# Side-chain replacements in a minibinder against a helix-turn-helix regulator

The target is a helix-turn-helix transcriptional regulator from Enterobacterales, possibly one domain of it: MKILIIDECFYTRSGVNTYLNNSSCLNLMDVPTVKQATVAIHQFDPEVIIVNLTQYCRYGGHCPLLAQFLSCCLRAKVYIYLDASYPFSETPIPLTDSVSILAKRHLPELLQRLSSVSDEDISKPQSPYPASLFSPQEHKVMCYWMMEMPNYRIARKLNISDSTVYSHKRHITEKIKVRNRLELCFIYNVFKYLY

The starting design is a minibinder of 84 residues: MDREAFDAAASGMSDEEVERAVEAMAARVERAGGTVSPLTERDVRIVFAYARRQRGNISARIRRLLELLIASPASAAARRRRRR

The predicted pose of the binder on its target:
Amino acid sequence: MKILIIDECFYTRSGVNTYLNNSSCLNLMDVPTVKQATVAIHQFDPEVIIVNLTQYCRYGGHCPLLAQFLSCCLRAKVYIYLDASYPFSETPIPLTDSVSILAKRHLPELLQRLSSVSDEDISKPQSPYPASLFSPQEHKVMCYWMMEMPNYRIARKLNISDSTVYSHKRHITEKIKVRNRLELCFIYNVFKYLY
Amino acid sequence: MDREAFDAAASGMSDEEVERAVEAMAARVERAGGTVSPLTERDVRIVFAYARRQRGNISARIRRLLELLIASPASAAARRRRRR
Repeated sequence: MKILIIDECFYTRSGVNTYLNNSSCLNLMDVPTVKQATVAIHQFDPEVIIVNLTQYCRYGGHCPLLAQFLSCCLRAKVYIYLDASYPFSETPIPLTDSVSILAKRHLPELLQRLSSVSDEDISKPQSPYPASLFSPQEHKVMCYWMMEMPNYRIARKLNISDSTVYSHKRHITEKIKVRNRLELCFIYNVFKYLY
Repeated sequence: MDREAFDAAASGMSDEEVERAVEAMAARVERAGGTVSPLTERDVRIVFAYARRQRGNISARIRRLLELLIASPASAAARRRRRR
């Protein structure tokens, strides 16, 4: 199983390499940046990608480099970890069929699972189009919501009721397990490039 | 991929000296409540060099030390940049 690790922190990359190195079934590559990862994906063709995207969650705005990177990950199982309190879940939160998020404090548990699994369970499904966990309406509501559009205008634009907009917002926050708007804005800076 | 820098940190130490140093580091982290703040950058390099040489044949204590290092906040681990 080919695993690509991406983190600017040299000690994190070295620790992950060291932890996984006891398995003869694992083939590891590491790079410090998303830019280098885009090149490495073409050369290494990883089945699993483990990436720290914390800085992209903290800095808003348009990021073509991140968008390009995520578009290169379509055939890999992607684990995004965040050096932050969010997500507050002990297990990875799925964002798509192939992309999940976790807090960095839970990275050792992920590595333990990867080191003990034969590679059939992780790399078997190959869909060219990862299935979204959100309905098309939920995607549109989230987009307008993050542009700070009030509910009544969202409802009008989508030809749905105000209560339906509110219900969509609640389902979105429940699915990604955000506890407040700050956490939603934090993850949206990455999440917006997944759909 | 800077494995030579890790091996250099343990250079001049016998296998017994490295193992003893790593065990002492684990004990210090345990006394500090599971935080890695007592360890220097050189200490961390020695731990990784040891664990790599053992190819996963390490004690549960050392395995826990590795897990604590992997999970540590990036700001704490990255503050000691390798160059200025």

Nothing here has been measured: every structure and every effect on binding is a prediction.

The site is largely helical. One stretch of the target presents F10, Y11, S14, G15, V16 and Y19, while a second supplies the loop residues K104 and R105 and the helical residues L107, P108 and L111.

In the starting design, F6 in the binder's helix 1 lies against the target's F10 and S14. From helix 3, E41, V44 and F48 gather around the target's Y11. From helix 4, R63 and E67 hydrogen-bond to the target's Y19, and I70 reaches both stretches. Each candidate is made from the running best, initially the starting design, and compared with it.

## 1. I70T

The binder is altered by I70T, and its predicted grip on the target is thereby loosened. In helix 4, I70 nestles among the target's G15, V16, Y19, L107 and L111, a mostly nonpolar pocket. Threonine keeps isoleucine's branch at the beta carbon, but is smaller and carries a hydroxyl group.

The variant cannot be placed on the target with confidence, so its contacts are unknown. A reasonable inference is that threonine underfills the pocket and brings a polar group into greasy surroundings. I70 stays.

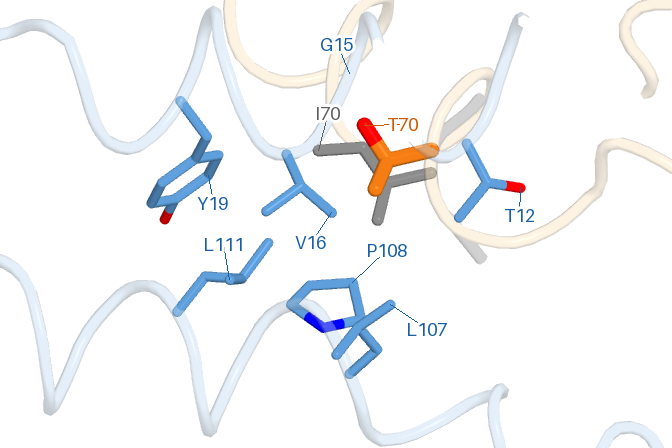
I70T near the target's G15, V16, Y19, L107 and L111, with the old side chain gray, the new one orange and target residues blue. In every panel, a dashed line is a polar contact in that particular model; some don't hold up in repeat predictions, and the text doesn't count them.

## 2. G56S

In the presence of G56S, predicted binding appears essentially unaffected. G56 sits in a binder loop and only grazes the target's N22. Serine adds a small polar side chain and restricts the backbone, with no evident benefit at this edge of the site. The variant's pose is uncertain, which limits what the tie can teach. The running best keeps G56.

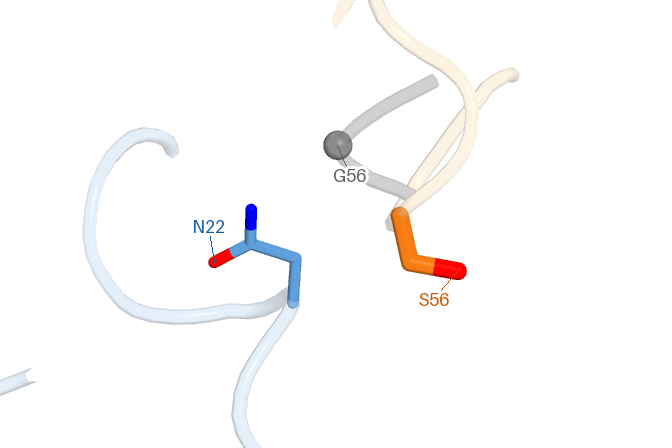
G56S beside the target's N22.

## 3. F6I

Judged against the running best, the F6I variant's modelled hold is neither firmer nor looser. F6, in helix 1, rests on the target's F10 and S14. Isoleucine gives up the aromatic ring but remains hydrophobic, which may be enough here. No reliable pose shows whether it preserves those contacts, however, and the replacement is not carried forward.

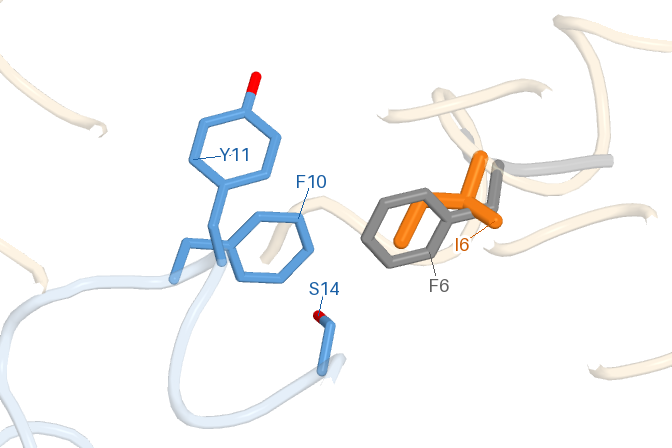
F6I with the target's F10, Y11 and S14, the variant laid onto the earlier design's pose.

## 4. E41N

E41N registers as a probable neutral change in predicted affinity. E41, in helix 3, both lies against the target's Y11 and hydrogen-bonds to it. The shorter, uncharged asparagine keeps the packing but loses the bond. Elsewhere, the binder's R63 loses its hydrogen bond to the target's Y19.

Neither bond therefore seems essential. This is common for hydrogen bonds near a surface, where water can serve as a substitute partner. E41 is retained.

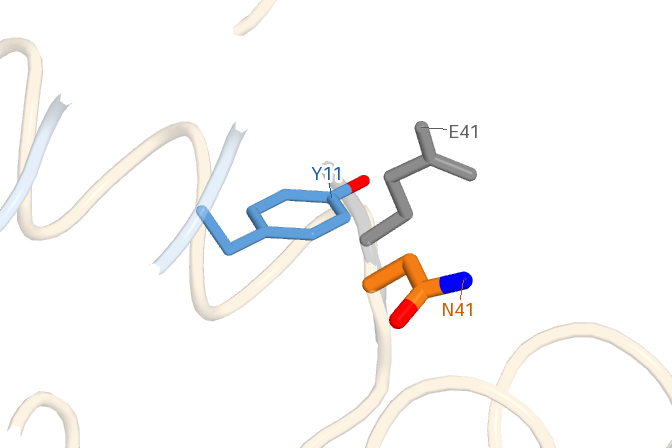
E41N next to the target's Y11.

## 5. E67L

What E67L does to computed binding is leave it about as it is. E67, in helix 4, hydrogen-bonds to the target's Y19 and presses against both Y19 and P108. Leucine cannot form the bond but still covers both residues, while the binder's A71 loses contact with the target's R105.

Nonpolar contact from a side chain of similar size may make up for what is lost. With no net gain, the running best keeps E67.

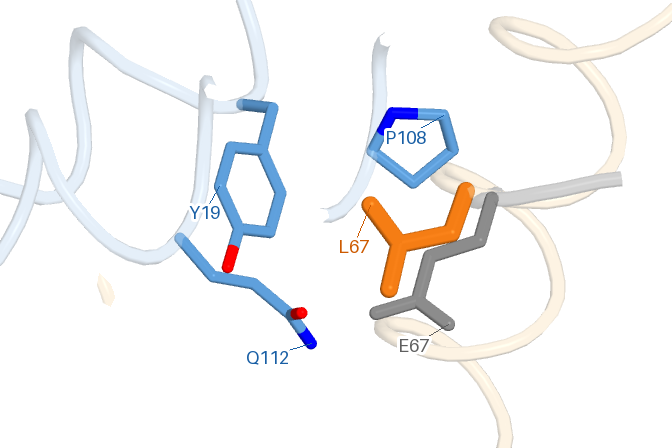
E67L with the target's Y19, P108 and Q112.

## 6. I70L

When you put I70L into the binder, predicted affinity for the target falls. Leucine has the same atoms as isoleucine and is similarly hydrophobic, but it branches one carbon farther from the backbone.

No dependable pose emerges to compare with isoleucine's fit against the target's G15, V16, Y19, L107 and L111. Still, polarity cannot explain this loss. Taken with I70T, it suggests that the pocket selects for shape as well as nonpolar character. I70 remains.

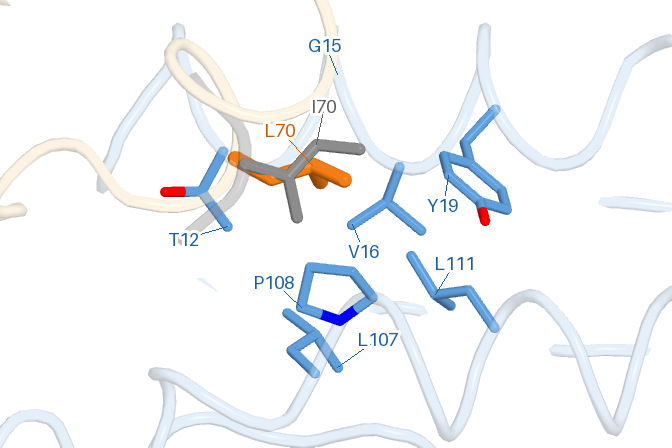
I70L among the target's G15, V16, Y19, L107 and L111.

## 7. R82A

Altering the binder by R82A keeps its predicted grip much as it was. Position 82 lies in the arginine-rich tail, and neither arginine nor alanine makes lasting contact with the target. Removing one charge there evidently matters little. The hydrogen bond from the binder's R63 to the target's Y19 again disappears without apparent cost. The replacement is set aside.

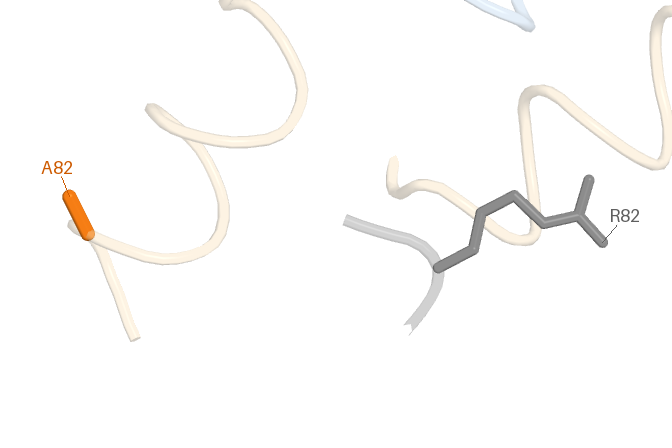
R82A, with the old binder laid onto the new pose and no target residue close enough to be drawn.

## 8. R52L

With R52L present, modelled binding appears diminished. R52, in helix 3, only brushes the target's T18, and the leucine variant has no trustworthy pose. So slight a contact does not explain the loss. One possibility is that a long, flexible, charged side chain suits this polar margin of the site better than a short, greasy one. R52 stays.

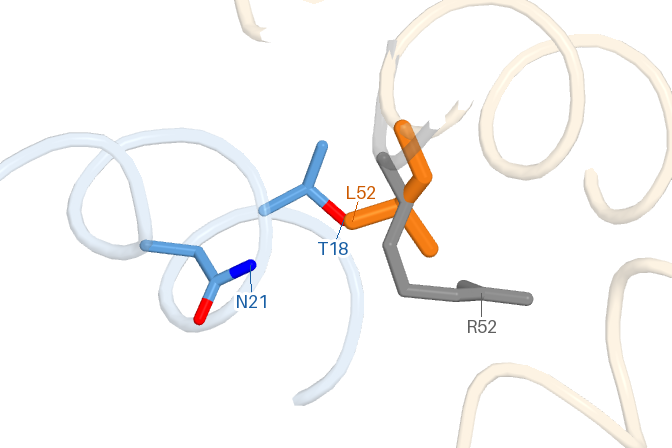
R52L near the target's T18 and N21.

## 9. E67Y

Against the running best, the E67Y variant's predicted hold is looser. Tyrosine could in principle both hydrogen-bond and pack, as E67 does at the target's Y19 and P108, but the variant's placement is unresolved.

Since leucine is tolerated here, losing glutamate's charge or hydrogen bond is unlikely to be the whole cause. More plausibly, the rigid ring is too bulky for the space. E67 is kept.

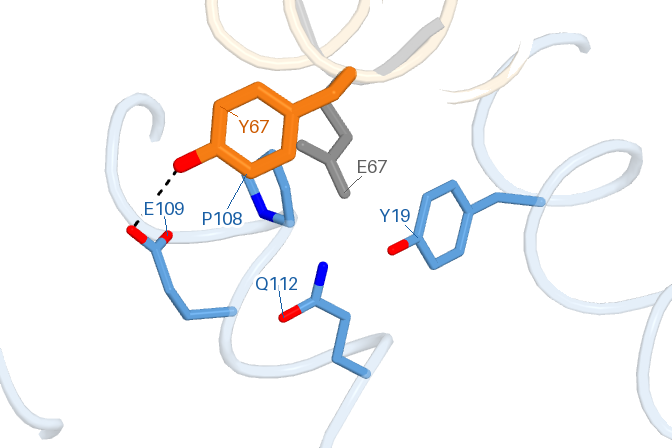
E67Y with the target's Y19, P108, E109 and Q112.

## 10. R55G

R55G is flagged as a gain in predicted affinity. In this binder loop, arginine makes only glancing contact with the target's N22, and glycine does the same. Elsewhere, the binder's R63 loses both its hydrogen bond and its packing with the target's Y19.

These contacts do not account for the improvement. Glycine permits backbone angles that other residues disfavor, so it may let the loop between helices 3 and 4 settle more comfortably. The R55G candidate becomes the running best.

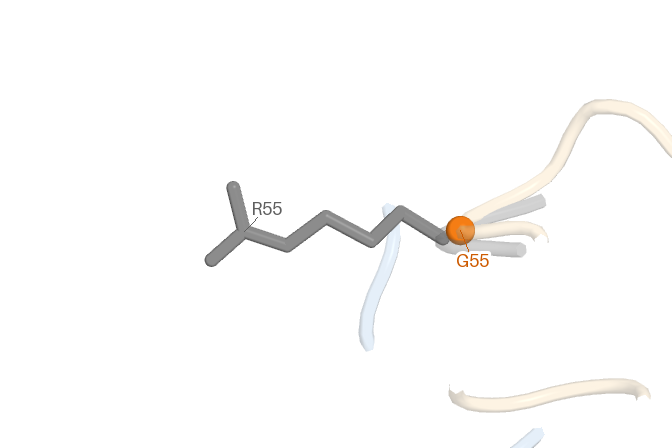
R55G, with no target residue close enough to be drawn.

## 11. E41M

The predicted effect of E41M is to weaken binding. In the current running best, E41 lies against the target's Y11 without a hydrogen bond, and methionine makes the same contact. The contacts thus leave the decline unexplained.

Asparagine was tolerated, although in the design before R55G. Together, the results hint that position 41 prefers a polar side chain, perhaps because it remains partly exposed to water. E41 stays.

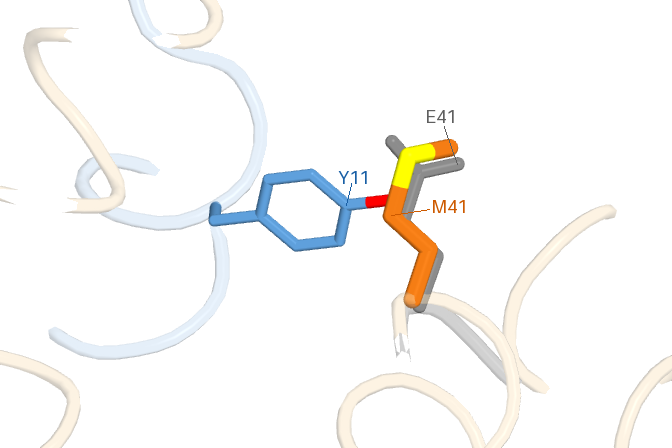
E41M beside the target's Y11.

## 12. A74Y

Put A74Y into the binder, and computed affinity drops. In the running best, A74 in helix 5 forms a backbone hydrogen bond to the target's D83. With tyrosine, that bond is gone and only a faint contact with the target's Y11 takes its place.

A side chain can disrupt a backbone interaction by preventing close approach. The large ring probably does so here, and alanine is retained.

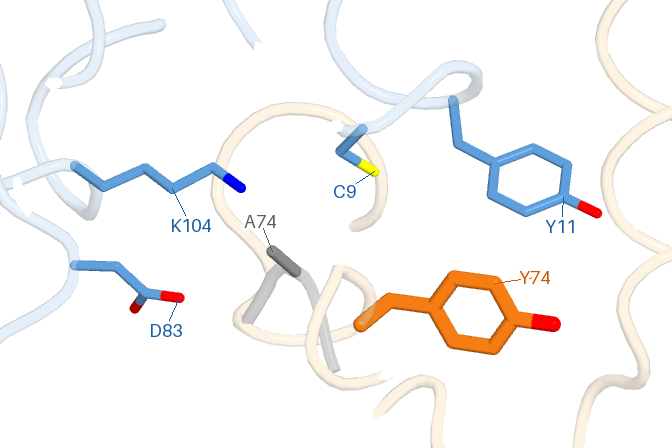
A74Y with the target's C9, Y11, D83 and K104.

## 13. I70F

The binder is altered by I70F, and its predicted grip is greatly loosened. Phenylalanine is hydrophobic, but its broad, flat ring is larger than the isoleucine that fits against the target's G15, V16, Y19, L107 and L111. Crowding is a likely cause, although the pose is too uncertain to confirm it.

A smaller residue, an isomer and a larger residue have all fared worse, which points to a closely fitted pocket. The running best keeps I70.

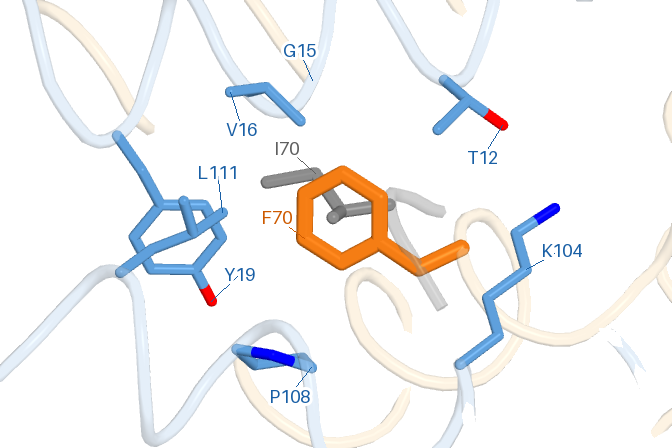
I70F among the target's G15, V16, Y19, P108 and L111.

## 14. R45F

In the presence of R45F, predicted binding appears greatly enhanced. R45, in helix 3, scarcely reaches the target's Y11, whereas phenylalanine settles against the target's F10. Two other binder residues also engage: G56 forms a backbone hydrogen bond to the target's N22, and A77 meets the target's Y11.

The likely explanation is that an underused charged side chain gives way to a ring that shields an aromatic surface from water. The accompanying contacts suggest that the whole binder seats better. This candidate, carrying R55G and R45F, becomes the running best.

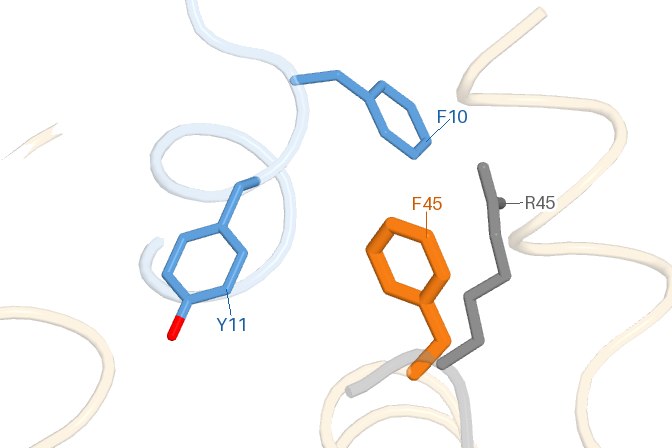
R45F with the target's F10 and Y11.

## 15. A77L

Judged against the running best, the A77L variant's modelled hold is firmer. In helix 5, A77 contacts the target's Y11. Leucine keeps that contact and extends to the target's C9, probably filling space that alanine leaves open.

Elsewhere, the binder's R52 gains contact with the target's N21, L66 with the target's T18, and I70 with the target's P108. The backbone bond from the binder's G56 to the target's N22 is lost, so the gain may reflect the broader packing as well as leucine itself. A77L is carried forward.

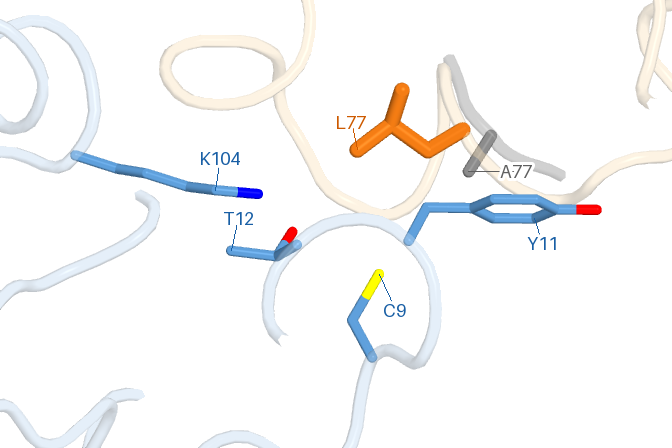
A77L with the target's C9, Y11, T12 and K104.

## The resulting design

The best design overall combines R45F, R55G and A77L. It is predicted to bind far better than the starting design, and its interface is modelled with confidence.

Its sequence is: MDREAFDAAASGMSDEEVERAVEAMAARVERAGGTVSPLTERDVFIVFAYARRQGGNISARIRRLLELLIASPASALARRRRRR

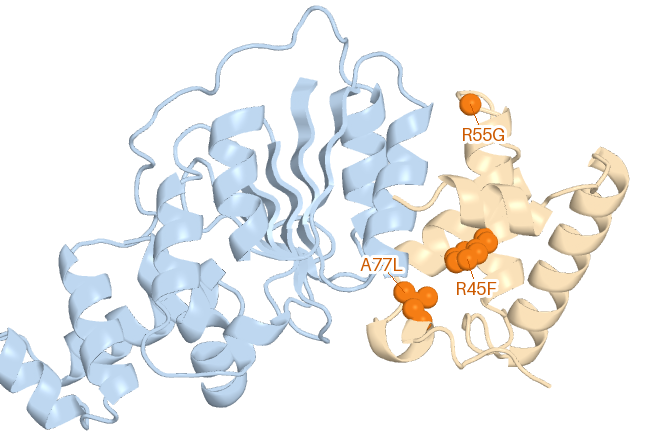
The whole final complex, with the target pale blue, the binder pale orange and the side chains that differ from the start as orange spheres.

## What this target wants from a binder

The predictions favor nonpolar coverage of two regions. At the pocket around the target's G15, V16, Y19, L107, P108 and L111, they favor isoleucine at binder position 70, flanked by L66 and A71. At the target's C9, F10 and Y11, they favor an aromatic ring at binder position 45 and a larger aliphatic side chain at 77. The binder's F6, V44 and F48 complete this surface, with F48 covering the target's S14 and G15.

Around these regions, the predictions favor a polar residue at binder position 41, a medium-sized one at 67, and glycine at 55. They also favor keeping the binder's R52, which in the final model hydrogen-bonds to the target's N17, and a small residue at 74, whose backbone bonds to the target's D83.

The replacements to avoid, on these predictions, are threonine, leucine and especially phenylalanine at binder position 70, tyrosine at 67 or 74, methionine at 41 and leucine at 52. Added hydrophobic surface is expected to help only where the target offers a matching patch and room for it.